# A nanobody against a bacterial CYTH domain

Our target is a bacterial CYTH domain-containing protein: MKNIELKVKINSIRGIAGLLKKLHAKHRGVLKQIDTYYNDKEGRLKIREVNGKYFEKIFYKRPDKESSKISFYTVSKIKKPQLQKEKSFLKKALGEKVIVEKQRELWILKNTRVHLDRVKHLGNFLELETEVEKAGKNAEREHKEIIDQLNLSKYKPFAKSYSDMLMN

Our starting binder is a nanobody: QVQLQESGGGLVQPGGSLRLSCAASGSTLLIDRIGWYRQVPGKERELVATINRDGTTEFADSARGRFTISRGNAKNTVYLQMNNLKPEDTAVYYCWSVIYLPDVEETWGQGTQVTVSS

Structure prediction before any mutation:
Amino acid sequence: MKNIELKVKINSIRGIAGLLKKLHAKHRGVLKQIDTYYNDKEGRLKIREVNGKYFEKIFYKRPDKESSKISFYTVSKIKKPQLQKEKSFLKKALGEKVIVEKQRELWILKNTRVHLDRVKHLGNFLELETEVEKAGKNAEREHKEIIDQLNLSKYKPFAKSYSDMLMN
Amino acid sequence: QVQLQESGGGLVQPGGSLRLSCAASGSTLLIDRIGWYRQVPGKERELVATINRDGTTEFADSARGRFTISRGNAKNTVYLQMNNLKPEDTAVYYCWSVIYLPDVEETWGQGTQVTVSS
């Protein structure tokens, strides 16, 4: 079962982080994630970098959307010394399509992940993700309560991914 | 801490199907990605399939069109449905998860044997 989610664009990460602290939410750290998407005529290829320490090459083919319902993926880990060689090779061979660079501050409040995201060139976002499995019937109540506690009703919901936002 | 428990392995004929299950417990709210790796003796573990928190999935090329990964109901269970199995799919299958924060932490299950043999 999918978690209950909300994504909104926000003005101030620091203000909301202050509210989270007052609510006794647990701060888990800051994730620096860089997804470099490459031009690939048969699919989407990206390199994901996590906190400068964890690196993956993710390749998937998406056949012509008019003729196919099958997606193909290859995932391999990249060791840190090989990262720049891999990125340089793919840039030269395919060219870069888009780079999604984000800083995600993770807080845990009850059964909810709270993401405070700074996304390069897009601005600041907040995501809520309430885990239905632990909250059960209370999951919807928890989700609504947190929206109220963080004063999120004034913000416009978003459905698009950061990569989609950056492409246009 | 995250704990991962696999089940569903076994012996199957070529062309057959198996469904692997992975029950996650502990700090499941912190898991960023969860999925399956497999290992043939003497080789490195290789990714088979993963699922992200947003429900998007990734598969090895060798699994394409034959395997499906999904989350179960409210139990933090991840399933790998394997169809049209081939002898080269014979391996120990490990459930795997990663937490990115505060430091990257990978967790592995104990493994479950899948044998595809005539």
């Amino acid at each position: 079962m999918k978690n209950i989610e909300l994504k909104v664009k926000i003005n101030s990460i620091r203000g909301i982080a202050g509210l989270l602290k007052k609510l006794h939410a647990k701060h888990r750290g800051v994730l620096k994630q860089i997804d470099t998407y490459y031009n690939d005529k048969e699919g989407r290829l990206k390199i994901r970098e996590v906190n400068g320490k964890y690196f993956e090459k993710i390749f998937y083919k998406r056949p012509d959307k008019e003729s196919s319902k099958i997606s193909f993926y290859t995932v391999s880990k990249i060791k840190k010394p090989q990262l720049q060689k891999e990125k340089s090779f793919l840039k030269k061979a395919l060219g870069e399509k888009v780079i999604v660079e984000k800083q995600r501050e993770l807080w845990i409040l009850k059964n909810t992940r709270v993401h405070l995201d700074r996304v390069k060139h897009l601005g600041n976002f907040l995501e809520l993700e309430t885990e239905v499995e632990k909250a059960g019937k209370n999951a919807e109540r928890e989700h609504k309560e947190i929206i109220d506690q963080l004063n999120l009703s004034k913000y416009k919901p978003f459905a698009k991914s950061y990569s989609d936002m950056l492409m246009n | 801490q995250v704990q991962l428990q696999e089940s569903g392995g076994g012996l199957v004929q070529p062309g057959g199907s198996l469904r692997l299950s992975c029950a996650a417990s502990g700090s499941t709210l912190l898991i960023d990605r969860i999925g399956w790796y497999r290992q043939v003796p003497g080789k490195e573990r290789e990714l088979v399939a993963t699922i992200n928190r947003d429900g998007t999935t990734e598969f090895a090329d060798s699994a394409r069109g034959r395997f499906t990964i999904s989350r179960g109901n409210a139990k933090n269970t991840v399933y790998l449905q394997m169809n049209n199995l081939k002898p080269e799919d014979t391996a120990v299958y490990y459930c795997w998860s990663v937490i990115y924060l505060p430091d990257v932490e990978e967790t592995w299950g104990q493994g479950t044997q899948v044998t595809v043999s005539s």

The site is mostly strands, with neighbouring loops and a little helix. CDR1 lies near target I108 and R113, CDR2 runs alongside target Y73, and CDR3 covers target L31, V50 and Y54. Numbering is sequential along each chain, not by antibody convention.

Every structure and outcome here is computed, not measured. Each step is compared with the reference, the best design so far.

## Contacts across the three loops

We begin with G26E and T57V. The binder's G26 backbone hydrogen-bonds to target K134, while T57 grazes target Y73. With both, the binder is predicted to bind about as tightly, and the reference stands. E26 finds no steady partner, and V57 only brushes target I70 through Y73.

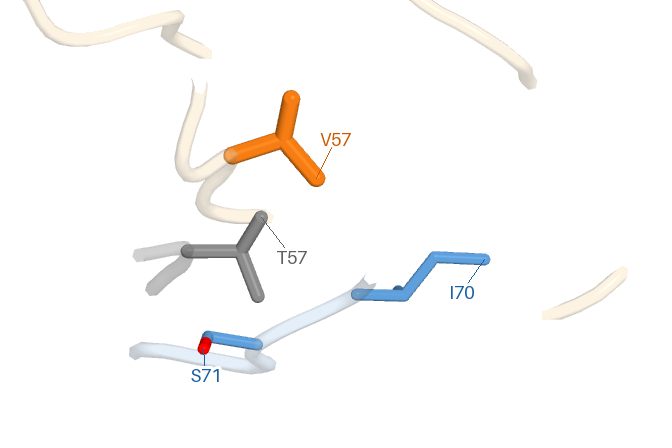
T57V beside target I70 and S71, with the old side chain gray, the new one orange and the target blue. Here and below, any dashes link polar atoms that lie close in one sampled model; the description keeps to bonds found in a majority of the models.

Next come L30V, Y100P and D103W. L30 lies against target R28 and I108, Y100 covers target L31, V50 and Y54, and D103 pairs with target K53. The computed call is strongly unfavorable. No reliable pose emerges, and we cannot apportion blame.

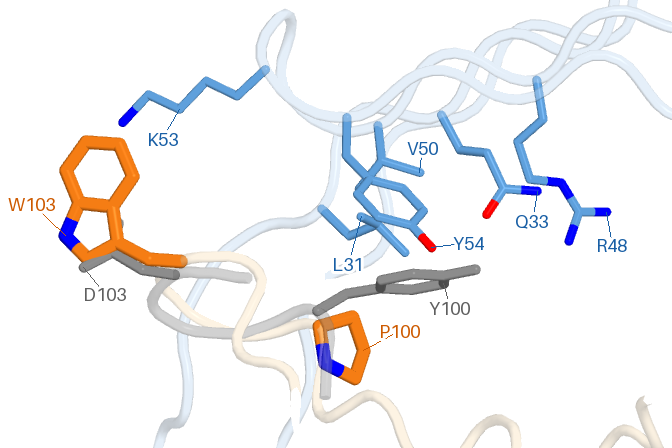
Y100P and D103W laid onto the earlier pose, near target L31, V50, K53 and Y54.

Now take L29W, L30K and D32Q. L29 nestles among target I108, N111, R113 and E131. Both leucine backbones hydrogen-bond to that arginine, and D32 forms a salt bridge with it. This variant is predicted to fall far short of the reference. Its placement is uncertain; plausibly, adding a positive charge and removing a negative one suits an arginine-bearing patch poorly.

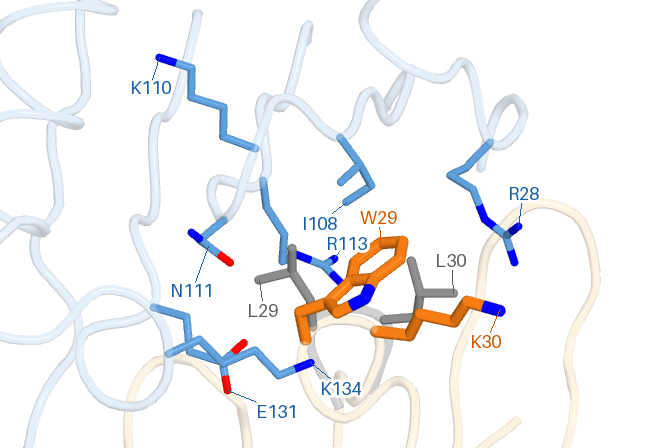
L29W and L30K laid onto the earlier pose, near target R28, I108 and R113.

Consider T57P with L101F. T57 grazes target Y73, and L101 rests on target G29, V30, L31 and L106. The predicted verdict is improvement, and this becomes the reference. F101 keeps those partners and adds target R28 and R104, while P57 still makes little contact. Elsewhere, binder E44 and R53 gain salt bridges to target K79 and E131, respectively. The ring probably covers more surface, though proline may help by stiffening CDR2.

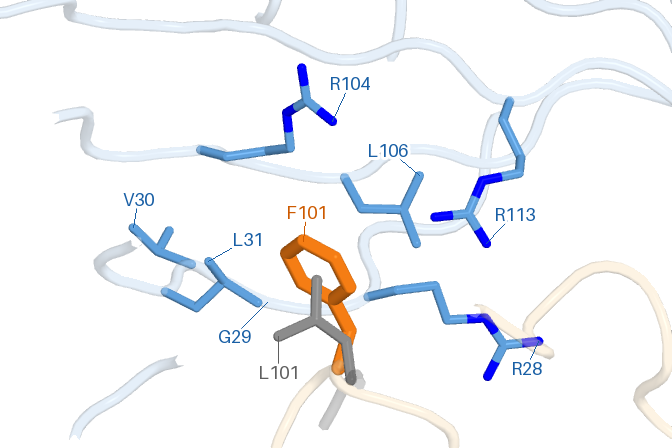
L101F among target R28, G29, V30, L31, R104 and L106.

We move to L29W, R33P and V104Y. L29 touches target N111, E131 and K134, R33 pairs with target E56, and V104 meets target K53 and Y54. With these, predicted binding is far weaker. The model finds no convincing pose. Tryptophan may crowd position 29, but proline also removes a salt bridge and a backbone hydrogen donor.

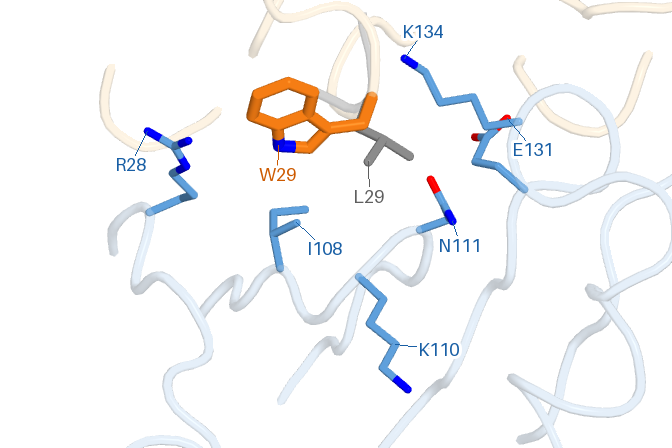
L29W laid onto the earlier pose, near target I108, N111, E131 and K134.

## Around target Y54 and R113

This step combines R33Q, F59H and Y100F. R33 pairs with target E56, the F59 backbone bonds to target Y73 and V75, and Y100 covers target L31, V50 and Y54. The computed call is favorable, so all three carry forward. Q33 hydrogen-bonds to target Y54 and E56, while H59 and F100 keep their predecessors' contacts. Apparently a neutral polar group can stand in for the salt bridge, and the largely hydrophobic patch needs no hydroxyl.

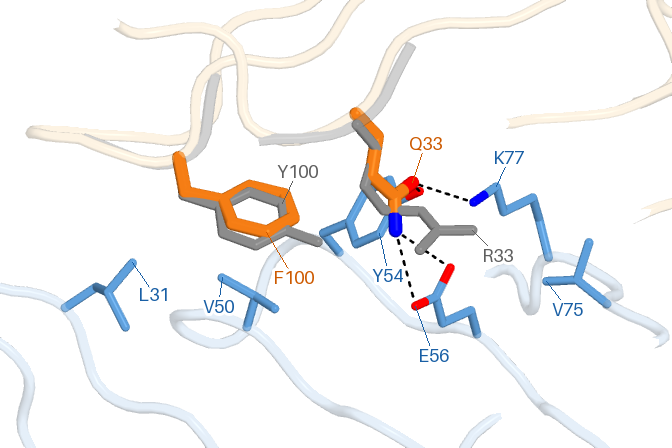
Y100F and R33Q with target L31, V50, Y54 and E56.

Next are L29Q and V98M. L29 sits among five target residues, including I108 and R113, and V98 leans on target Y54. The binder is predicted to underperform the reference by a wide margin. M98 keeps its contact, but Q29 merely brushes target R28, and neighbouring L30 loses target I108 and R113. This suggests a hydrophobic residue at 29 helps seat the whole loop.

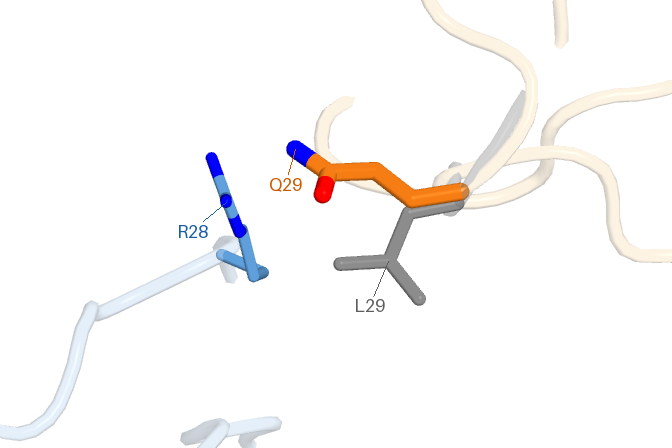
L29Q near target R28, with the old binder laid onto the new pose.

Now we try T28S, Q33L and E58A. T28 hydrogen-bonds to target K134, and Q33 to target Y54 and E56. E58 lies on target Y73 and V75, close to the like-charged target E56. The predicted verdict is impairment. S28 only skims its partner, L33 merely rests on target Y54, and A58 keeps its packing. Lost hydrogen bonds may outweigh any relief from charge repulsion.

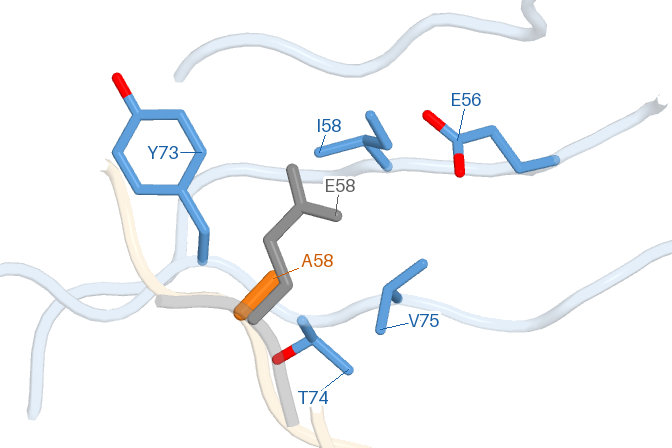
E58A near target E56, I58, Y73 and V75.

Take Q33L, P57T and F100L. Q33 bonds to target Y54 and E56, P57 grazes target Y73, and F100 covers target L31, V50 and Y54. The binder is expected to bind much less tightly. No dependable pose remains to explain why, though hydrogen bonding, backbone restraint and an aromatic ring all go at once.

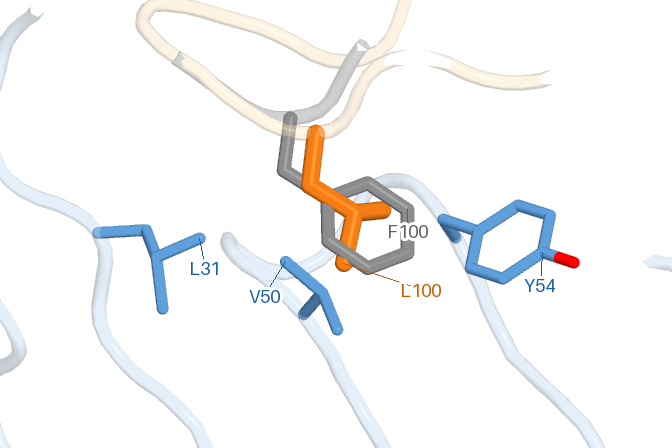
F100L beside target L31, V50 and Y54.

## The Y73 edge and the flanking loops

Here we have N52P, T56I and E58G. N52 has no steady partner, T56 touches target Y73, and E58 lies on target Y73 and V75, near target E56. The computed call is favorable, giving a new reference. P52 and I56 both press against target Y73, G58 makes little contact, and P57 gains a backbone hydrogen bond to that tyrosine. Nonpolar packing, lost repulsion and a closer backbone fit could each contribute.

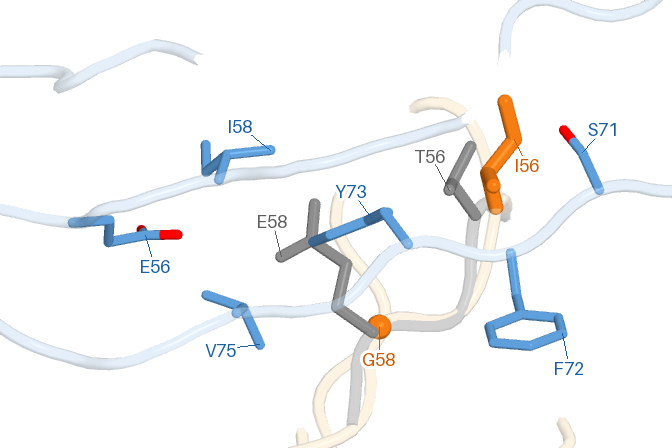
E58G and T56I near target E56, F72, Y73 and V75.

In CDR3, we try F100I, D103S and V104T. F100 covers target L31, V50 and Y54, D103 pairs with target K53, and V104 touches target K53 and Y54. Predicted binding falls far below the reference. I100 no longer reaches target Y54, and both S103 and T104 lose target K53. The ring's reach and the charge pair probably help hold this loop down.

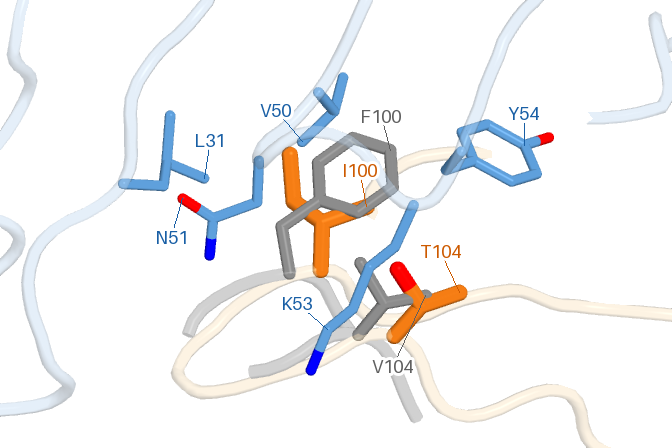
F100I and V104T with target L31, V50, K53 and Y54.

Next come L29Y, L30R and G58N. The leucines contact target I108 and R113, while G58 skims target Y73 and V75. The predicted verdict is severe impairment. Y29 touches only target R28, and R30 has no steady partner. N58 packs against target Y73 and V75, but P57 loses its backbone bond. An arginine may be unwelcome between target R28 and R113.

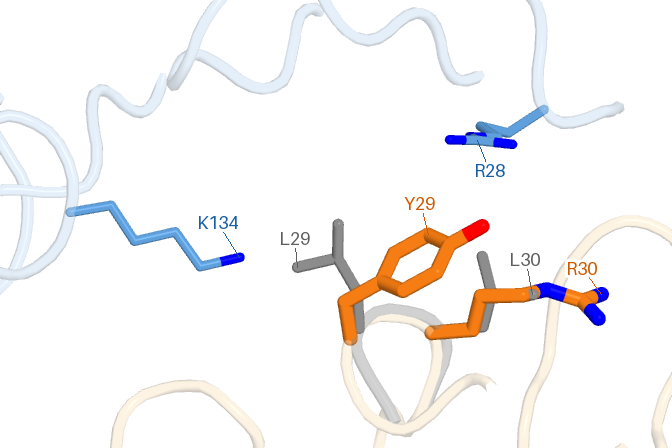
L29Y and L30R near target R28 and K134, with the old binder laid onto the new pose.

Consider P57V and D103E. The P57 backbone bonds to target Y73, and D103 pairs with target K53. With these, the binder is predicted to bind less tightly. Both interactions give way to glancing contacts. Glutamate keeps the charge, so geometry seems to matter too.

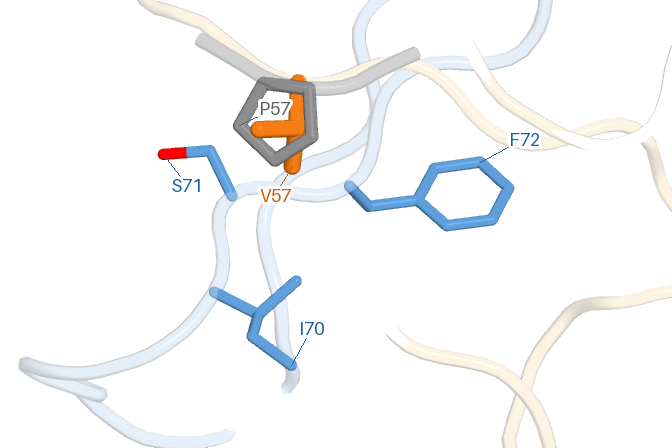
P57V beside target I70, S71 and F72.

Now take L29Y with G58F. L29 sits among target I108, N111, R113, E131 and K134, and G58 skims target Y73 and V75. The computed call is strongly unfavorable. Y29 keeps target I108 and its backbone bond to target R113, but turns toward target R28. F58 packs on target I58, Y73 and V75. Meanwhile, binder T28, L30 and R53 each lose a polar interaction, suggesting that the rings gain contact by displacing their neighbours.

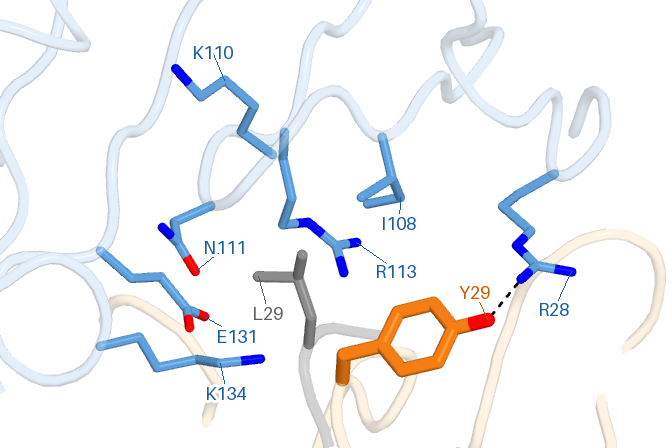
L29Y among target R28, I108, N111, R113, E131 and K134.

We turn to L30G, I31W and Q33T. L30 contacts target R28, I108 and R113, I31 grazes target R113, and Q33 bonds to target E56. This binder is predicted to trail the reference badly. G30 and W31 find no steady partners, T33 only brushes target Y54, and L29 loses several contacts. CDR1 seems to come unseated as a unit.

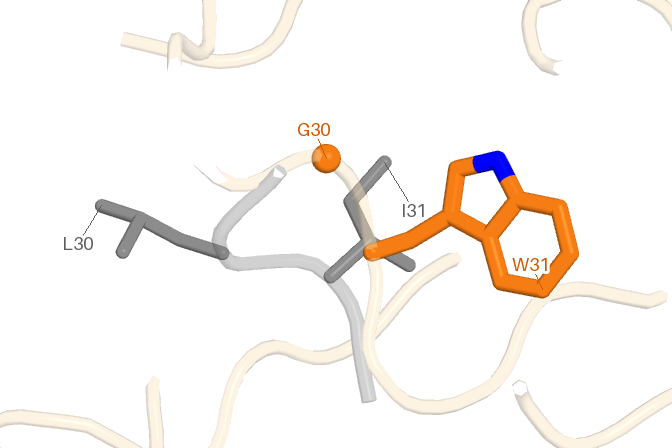
L30G and I31W, with the old binder laid onto the new pose and no target residue close enough to draw.

## The whole interface

The best design carries R33Q, N52P, T56I, T57P, E58G, F59H, Y100F and L101F. Its modelled interface is confident, and its predicted binding is far better than the start's: QVQLQESGGGLVQPGGSLRLSCAASGSTLLIDQIGWYRQVPGKERELVATIPRDGIPGHADSARGRFTISRGNAKNTVYLQMNNLKPEDTAVYYCWSVIFFPDVEETWGQGTQVTVSS

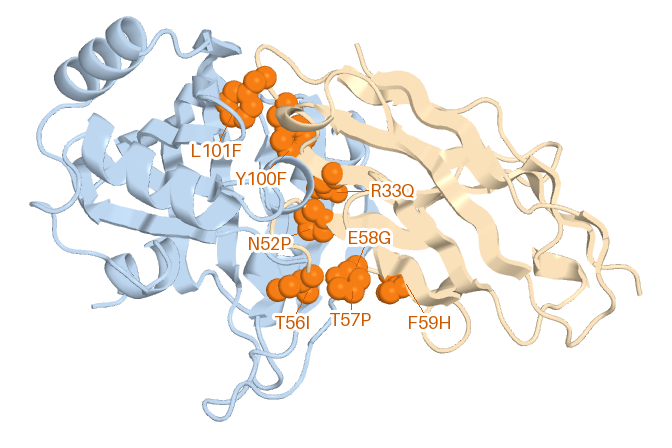
The final complex, with the target pale blue, the binder pale orange and changed side chains as orange spheres.

So what does this target want? Replacements always came in groups, so each preference is an inference. In CDR1, the predictions favor leucines at 29 and 30 against target I108, aspartate at 32 for target R113, and hydrogen bonding from T28 and Q33.

In CDR2, they favor P52 and I56 against target Y73, with P57, G58 and H59 forming a stretch whose backbone pairs with the target's. Binder R53 stays paired with target E129 and E131. In CDR3, they favor phenylalanines at 100 and 101 across the patch around target L31, and the short acid D103 for target K53.

They argue against bulky or polar residues at 29, positive charge at 30, and losing the ring at 100. Above all, they disfavor extra local contact that comes at the cost of the surrounding hydrogen bonds.